The target was a Hedgehog/Intein (Hint) domain-containing protein from Sulfitobacter sp. JL08, possibly a single domain of it, with the sequence: MDAGTRIEIAKGWRSAGQLCAGDLVHTLDGGLVPVLTARSRQMPRYACDLWFIPQGALNNCDAVRITSAQSLLISHSMCYALFGTPDVLVQARAMAGFRGITSGAGLAATHLVELAFEQEEVIFAQSGTLLHCPAASGKSDGFFRTLSYGEARALLTLMSGNHYAPDLAA

The starting binder was a 117-residue nanobody (VHH), numbered sequentially rather than by an antibody scheme: QVQLQESGGGLVEAGGSLRLSCLGSGLTSDLIAMGWFRQAPGKEREFVASIWLLDGYTNYADSVKGRFTISRDNAKNTVYLQMSSLKPEDTAVYYCAGRVVYRGRVWGQGTQVTVSS

Computed backbone of the complex, before any changes:
């Protein structure tokens, strides 16, 4: 994620670039969990594609800048019917055009941060955007369901609210 | 709270079979997935298999694919690990684990599996 991304901590928010090993971060399933590793890298201009989540697209109060490989947790009522879970992981690369989400080459030098925990966690970014963070071991624990590109596109199409208003009363 | 209870561990000869069970109890409405992890002496705990309770979607570690089968019985709130073609390297304490949405992971006490050559 971009180092300027604000991450929810015990008392407010801190930029991802200011987080260190041992810092407590609010997680979706685990409450306050210490960061195990925080890896920073500087990416020169044009070195990577960045994905832009505009304000409000994913419950965020400010734009989120992430890499194409960043997984986000998506919660939707149809996830139970389609995938047997209330939430799923979707990679940023699958989200093009959904709610104004776009990609482009990094026009300026970019400071990227990767956070890892003892186990896979989901953290809160720019208020309500849900970012997946891996285990520091790199091992999946199989408790987050990652959608394929095709599954993700199908879900996002349903969430876009086609030409019909399915339940005007509810 | 969700509680997990493992059973079915024991001593078995190489090439043999064993079936582990994990019973979920308590407030299980937010328990969405269950699975098995194992820890051999001097090693890190490793993922073995998981199952999603609503649709039965399964995942396996490469080391156990084709030998182990995870299954569920939702009427009994129970998940099973059928272990076949057991090898001495499968010797470990096997832990049942579950994901409870907004509550984190719940862990059982573990059950010993010993595979003799």
């Amino acid at each position: 994620m971009d180092a300027g991304t604000r991450i929810e901590i015990a008392k407010g928010w801190r930029s991802a670039g200011q987080l260190c090993a041992g810092d407590l971060v609010h997680t979706l399933d685990g409450g306050l969990v210490p960061v195990l590793t925080a890896r920073s890298r500087q990416m020169p201009r044009y070195a990577c594609d960045l994905w832009f989540i505009p304000q409000g697209a994913l419950n965020n109060c400010d734009a989120v800048r992430i890499t194409s490989a960043q997984s986000l947790l998506i919660s939707h009522s149809m996830c139970y019917a389609l995938f047997g879970t209330p939430d799923v992981l979707v990679q940023a690369r699958a989200m093009a055009g959904f709610r104004g989400i776009t990609s482009g080459a990094g026009l300026a030098a970019t400071h990227l941060v990767e956070l890892a925990f003892e186990q896979e966690e989901v953290i809160f970014a720019q208020s309500g955007t849900l970012l997946h963070c891996p285990a520091a071991s790199g091992k999946s624990d199989g408790f987050f369901r990652t959608l394929s590109y095709g599954e993700a596109r199908a879900l996002l199409t349903l969430m876009s609210g086609n030409h019909y208003a399915p339940d005007l009363a509810a | 709270q969700v509680q997990l209870q493992e059973s079915g561990g024991g001593l078995v000869e190489a090439g043999g079979s064993l079936r582990l069970s994990c019973l979920g109890s308590g407030l299980t409405s937010d328990l969405i997935a269950m699975g098995w992890f194992r820890q051999a002496p001097g090693k890190e705990r490793e993922f073995v298999a998981s199952i999603w309770l609503l649709d039965g979607y399964t995942n396996y570690a490469d080391s156990v694919k084709g030998r182990f089968t995870i299954s569920r019985d939702n009427a009994k709130n129970t998940v099973y690990l059928q272990m076949s073609s057991l090898k001495p390297e499968d010797t470990a304490v096997y832990y049942c684990a579950g994901r409870v949405v907004y509550r984190g992971r719940v862990w059982g006490q573990g059950t010993q599996v010993t595979v003799s050559s």

The site consisted mostly of target loops: Leu28 to Gly30, Gly84 to Pro86 with nearby Tyr80 and Asp87, and Lys139 to Arg145. Residues from all three binding loops (CDRs) and the framework of the nanobody gathered around target Phe143, while target Asp29, Asp87, Asp141 and Arg145 formed salt bridges with the binder. All structures and effects were computed, not measured by experiment. Each mutant was compared with the best design up to that point, called the reference.

## Mutant 1: G104P

With G104P in CDR3, the binder was predicted to hold the target more firmly, and this mutant became the reference. Gly104 had formed a backbone-to-backbone hydrogen bond with target Asp29, whereas proline, which has no amide hydrogen, only grazed that residue. Proline restricts backbone motion, so it may have steadied the loop in a shape suited to the site.

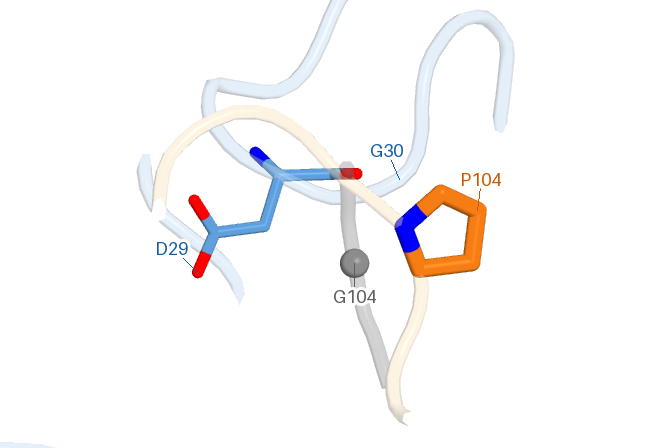
G104P beside target Asp29 and Gly30, with the old side chain in gray, the new one in orange and target residues in blue. Dashes in these pictures mark polar contacts in a single prediction; the discussion ignores those that don't recur across predictions.

## Mutant 2: P104L

For predicted binding, P104L was strongly detrimental and was not kept. The proline had lain at the edge of target Asp29, and with leucine the binder could not be placed reliably. This suggested that the ring mattered more for loop shape than as a hydrophobic contact.

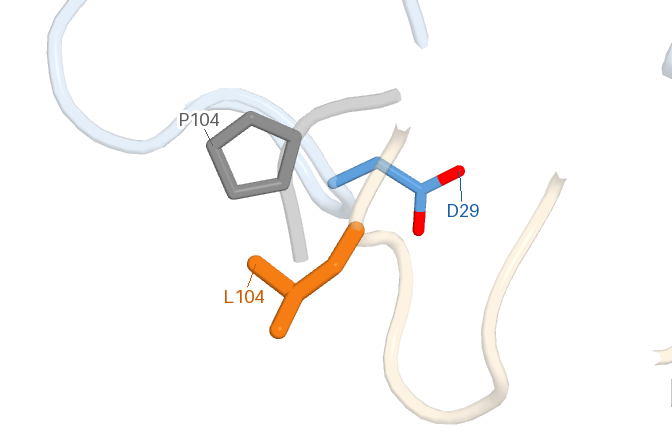
P104L, laid onto the earlier design's pose, near target Asp29.

## Mutant 3: V101N

When CDR3 was modified by V101N, predicted affinity fell sharply, and valine was retained. Both side chains rested against target Pro86. A polar amide is probably a poorer partner for that nonpolar ring, since it gives up water without gaining a hydrogen bond there.

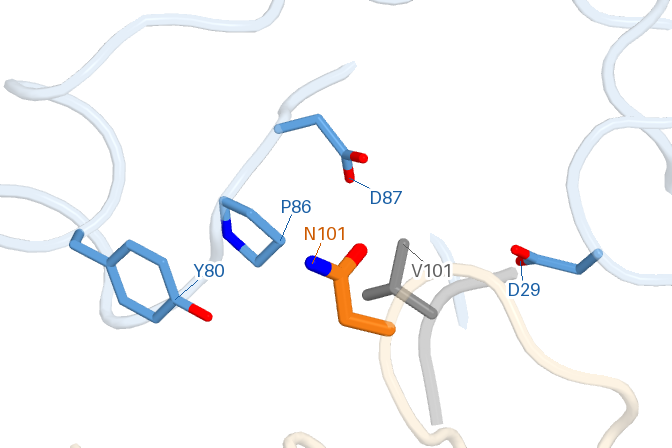
V101N with target Asp29, Tyr80, Pro86 and Asp87.

## Mutant 4: I32V

The CDR1 replacement I32V was computed to be roughly affinity-preserving, and the reference stood. Valine touched target Pro86 as isoleucine had, so the extra carbon apparently contributed little.

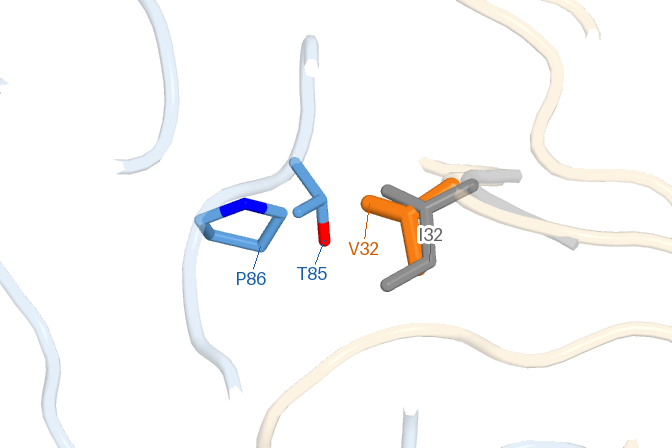
I32V next to target Thr85 and Pro86.

## Mutant 5: Y57M and P104T

With Y57M and P104T, the binder was predicted to hold the target far less firmly, and neither was kept. Met57 in CDR2 lay against target Arg145 as the tyrosine had, and Thr104, like proline, scarcely reached target Asp29. Binder Tyr102 lost its backbone hydrogen bond to Asp29, while binder Asp62 gained a salt bridge to target Lys139. A loosened CDR3 was a plausible cause, but the two replacements were not separated.

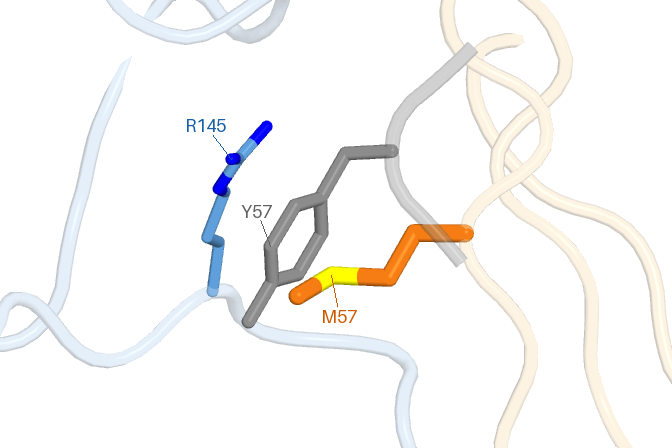
Y57M beside target Arg145.

## Mutant 6: L54F and R103Q

In terms of modelled binding, L54F with R103Q was about neutral, leaving the reference unchanged. In CDR2, Leu54 had contacted target Tyr80 and Gly84, and phenylalanine met Phe83 and Gly84 instead. Gln103 in CDR3 kept the arginine's main-chain hydrogen bond to target Asp29, a bond that does not use the side chain. Binder Arg105 lost the salt bridge it made with Asp29 in the reference and gained contact with target Gln119.

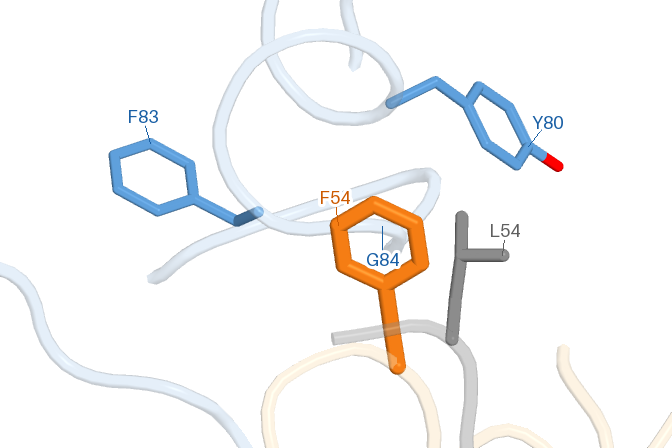
L54F with target Tyr80, Phe83 and Gly84.

## Mutant 7: A33R and R105K

After the replacements A33R and R105K, expected affinity dropped steeply, and both were discarded. Ala33 in CDR1 and Arg105 in CDR3 had both touched target Phe143, and Arg105 had also paired with target Asp29 and Asp141. The mutant gave no dependable model of the complex. Arginine may have been too bulky at position 33, or lysine unable to span both aspartates.

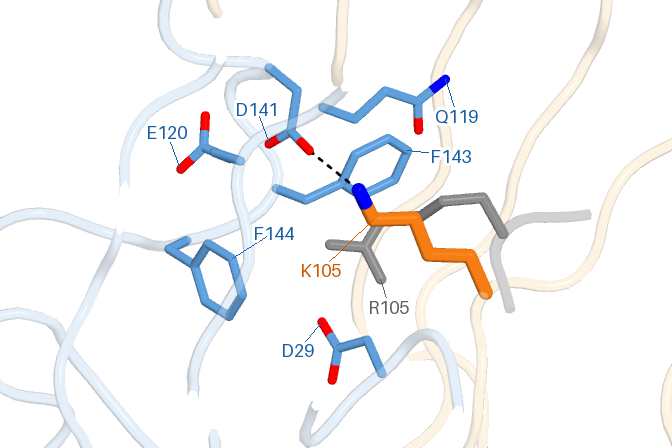
R105K among target Asp29, Gln119, Glu120, Asp141, Phe143 and Phe144.

## Mutant 8: L54D and P104G

The mutant carrying L54D and P104G was predicted to be strongly affinity-lowering and was set aside. Asp54 stayed against target Gly84 but lost the leucine's contact with Tyr80. Gly104 regained its backbone hydrogen bond with target Asp29, yet binder Arg105 exchanged its Asp29 salt bridge for hydrogen bonds to target Gln119 and the Glu120 backbone. The new charge, a more flexible CDR3 or both could have been responsible.

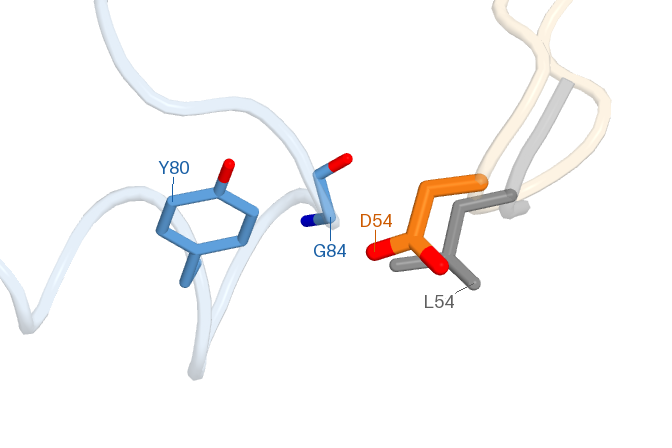
L54D near target Tyr80 and Gly84.

## Mutant 9: L54A

With L54A, the modelled binder held the target about as firmly, and the reference remained. Alanine still reached target Tyr80 and Gly84, suggesting that leucine's bulk was dispensable.

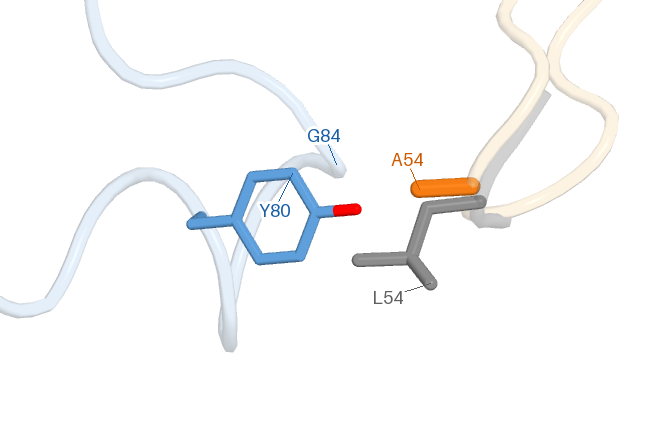
L54A near target Tyr80 and Gly84.

## Mutant 10: L54N and R103I

As far as predicted binding went, L54N with R103I was beneficial, and both entered the reference. Asn54 gave up contact with target Tyr80 but stayed against Gly84 and formed a hydrogen bond to its backbone, a role that suits a small amide. Ile103 preserved the main-chain bond to target Asp29, and its branched side chain may have stiffened CDR3. Neither replacement was tested alone, so the gain belonged to the pair.

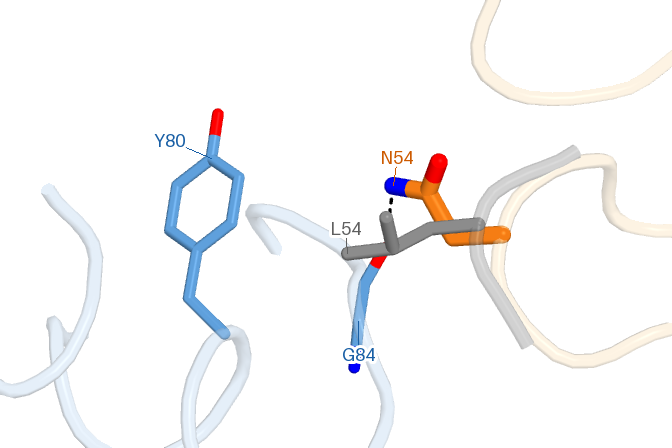
L54N near target Tyr80 and Gly84.

## Mutant 11: P104G

When P104G was introduced alone, computed affinity fell markedly, and proline was retained. Pro104 had only brushed target Asp29 and Gly30. Glycine bonded to the Asp29 backbone, but binder Ile103 lost its own backbone bond to that residue, and binder Arg105 lost its Asp29 salt bridge while gaining a hydrogen bond to target Gln119. This supported the inference that proline positioned its neighbors around Asp29.

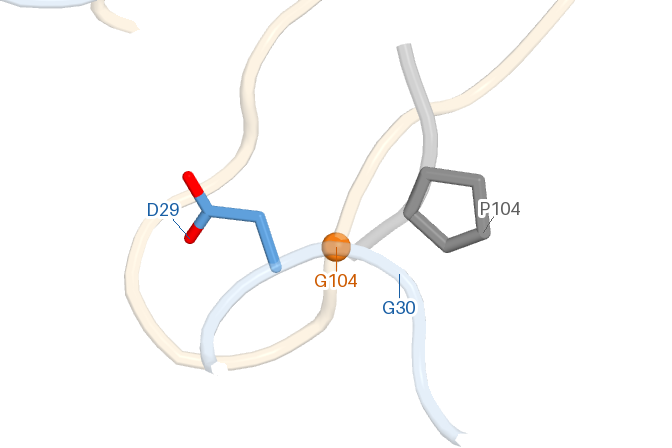
P104G beside target Asp29 and Gly30.

## Mutant 12: R99I

The CDR3 replacement R99I was computed to be severely affinity-lowering and was not carried forward. Arg99 had formed salt bridges with target Asp29 and Asp87, bonded to the Phe143 backbone, and lain against Phe143 and Phe144. With isoleucine, no reliable binding arrangement emerged, probably because a short, uncharged side chain could supply none of the polar links.

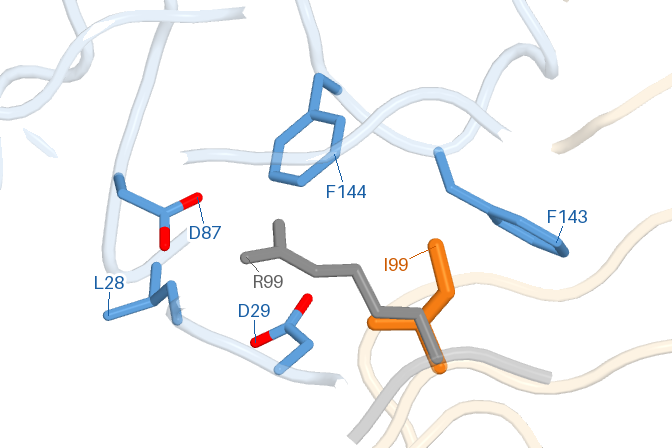
R99I, laid onto the earlier design's pose, with target Leu28, Asp29, Asp87, Phe143 and Phe144.

## Mutant 13: I32Y and S50D

With I32Y and S50D, the binder was expected to grip the target much more weakly, and the reference stood. Tyr32 extended beyond target Pro86 to Tyr80 and Thr85. At CDR2 position 50, packing and a hydrogen bond to the target backbone shifted from Gly142 to Phe143.

Elsewhere, binder Ala33 left Phe143, binder Asn54 lost its bond to target Gly84, and binder Phe37 traded target Asp141 for Gln119. Binder Glu44 newly touched target Leu36 and Glu118. Added bulk or a partly buried charge may have displaced the binder, and the new contacts did not appear to compensate.

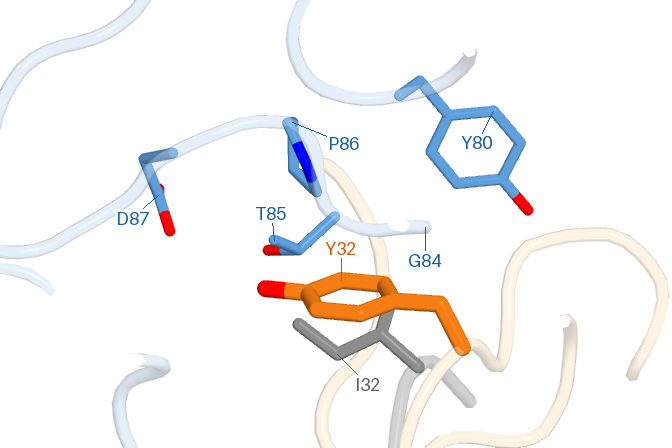
I32Y with target Tyr80, Gly84, Thr85, Pro86 and Asp87.

## Mutant 14: N54T

For modelled binding, N54T was highly detrimental, and asparagine was kept. Threonine retained both the packing and the hydrogen bond at target Gly84 and added contact with Tyr80. These contacts did not explain the loss.

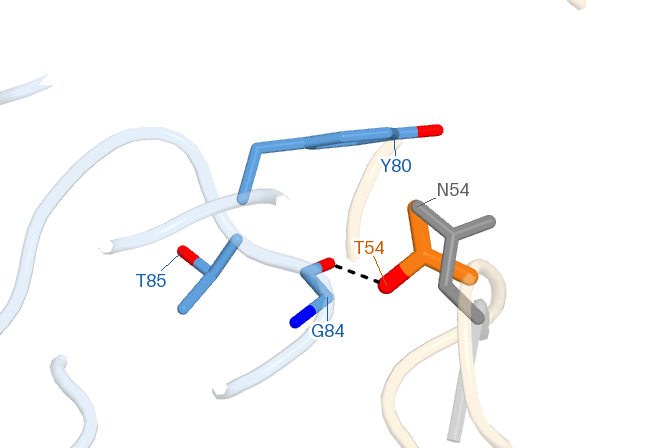
N54T with target Tyr80, Gly84 and Thr85.

## Mutant 15: W52F

When CDR2 was modified by W52F, predicted affinity rose, and the mutant became the reference. Phenylalanine met the same target residues as tryptophan: Thr85, Phe143, Phe144 and Arg145. The smaller ring may have fitted more easily among them, although the contacts alone did not show why.

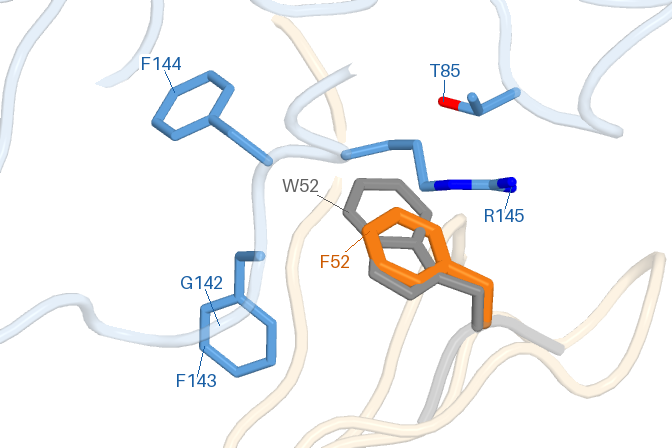
W52F among target Thr85, Gly142, Phe143, Phe144 and Arg145.

## Final design and target preferences

The best design combined W52F, L54N, R103I and G104P. It was predicted to bind far better than the starting nanobody, with a confidently modelled interface.

Its sequence was: QVQLQESGGGLVEAGGSLRLSCLGSGLTSDLIAMGWFRQAPGKEREFVASIFLNDGYTNYADSVKGRFTISRDNAKNTVYLQMSSLKPEDTAVYYCAGRVVYIPRVWGQGTQVTVSS

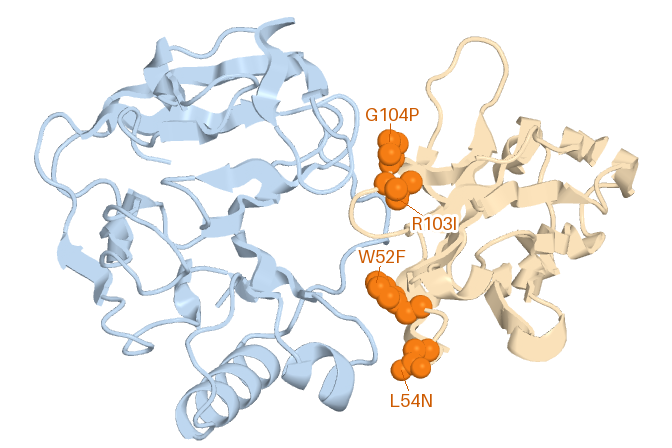
The final complex, with the target in pale blue, the binder in pale orange and side chains that differ from the start as orange spheres.

The predictions favored a binder that enclosed target Phe143 and offered positive charge to the nearby aspartates. Small binder residues (Ala33, Ser50 and Ala97) and aromatic ones (Phe37 and Phe52) surrounded Phe143, with phenylalanine preferred over tryptophan at 52. Arg99 linked this patch to target Asp29 and Asp87. Pro104 appeared to organize CDR3 so that Arg105 and the backbones of Tyr102 and Ile103 engaged Asp29. Binder Glu46 and Asp55 paired with target Lys139 and Arg145, respectively, although neither was varied.

Binder position 32 accepted isoleucine or valine, and position 101 favored valine over asparagine, even though its contact with target Pro86 was absent from the final model. Position 54 tolerated alanine in place of leucine. Asn54 was favored together with Ile103, but its hydrogen bond did not persist in the final model.

The predictions argued against replacing Pro104 or Arg99, and against Asn101 or Thr54. They gave less certain warnings about bulk at 32 or 33, aspartate at 50 or 54, Met57 and Lys105, each seen only alongside another replacement. Overall, they seemed to reward a close fit and a restrained CDR3 more than additional contacts.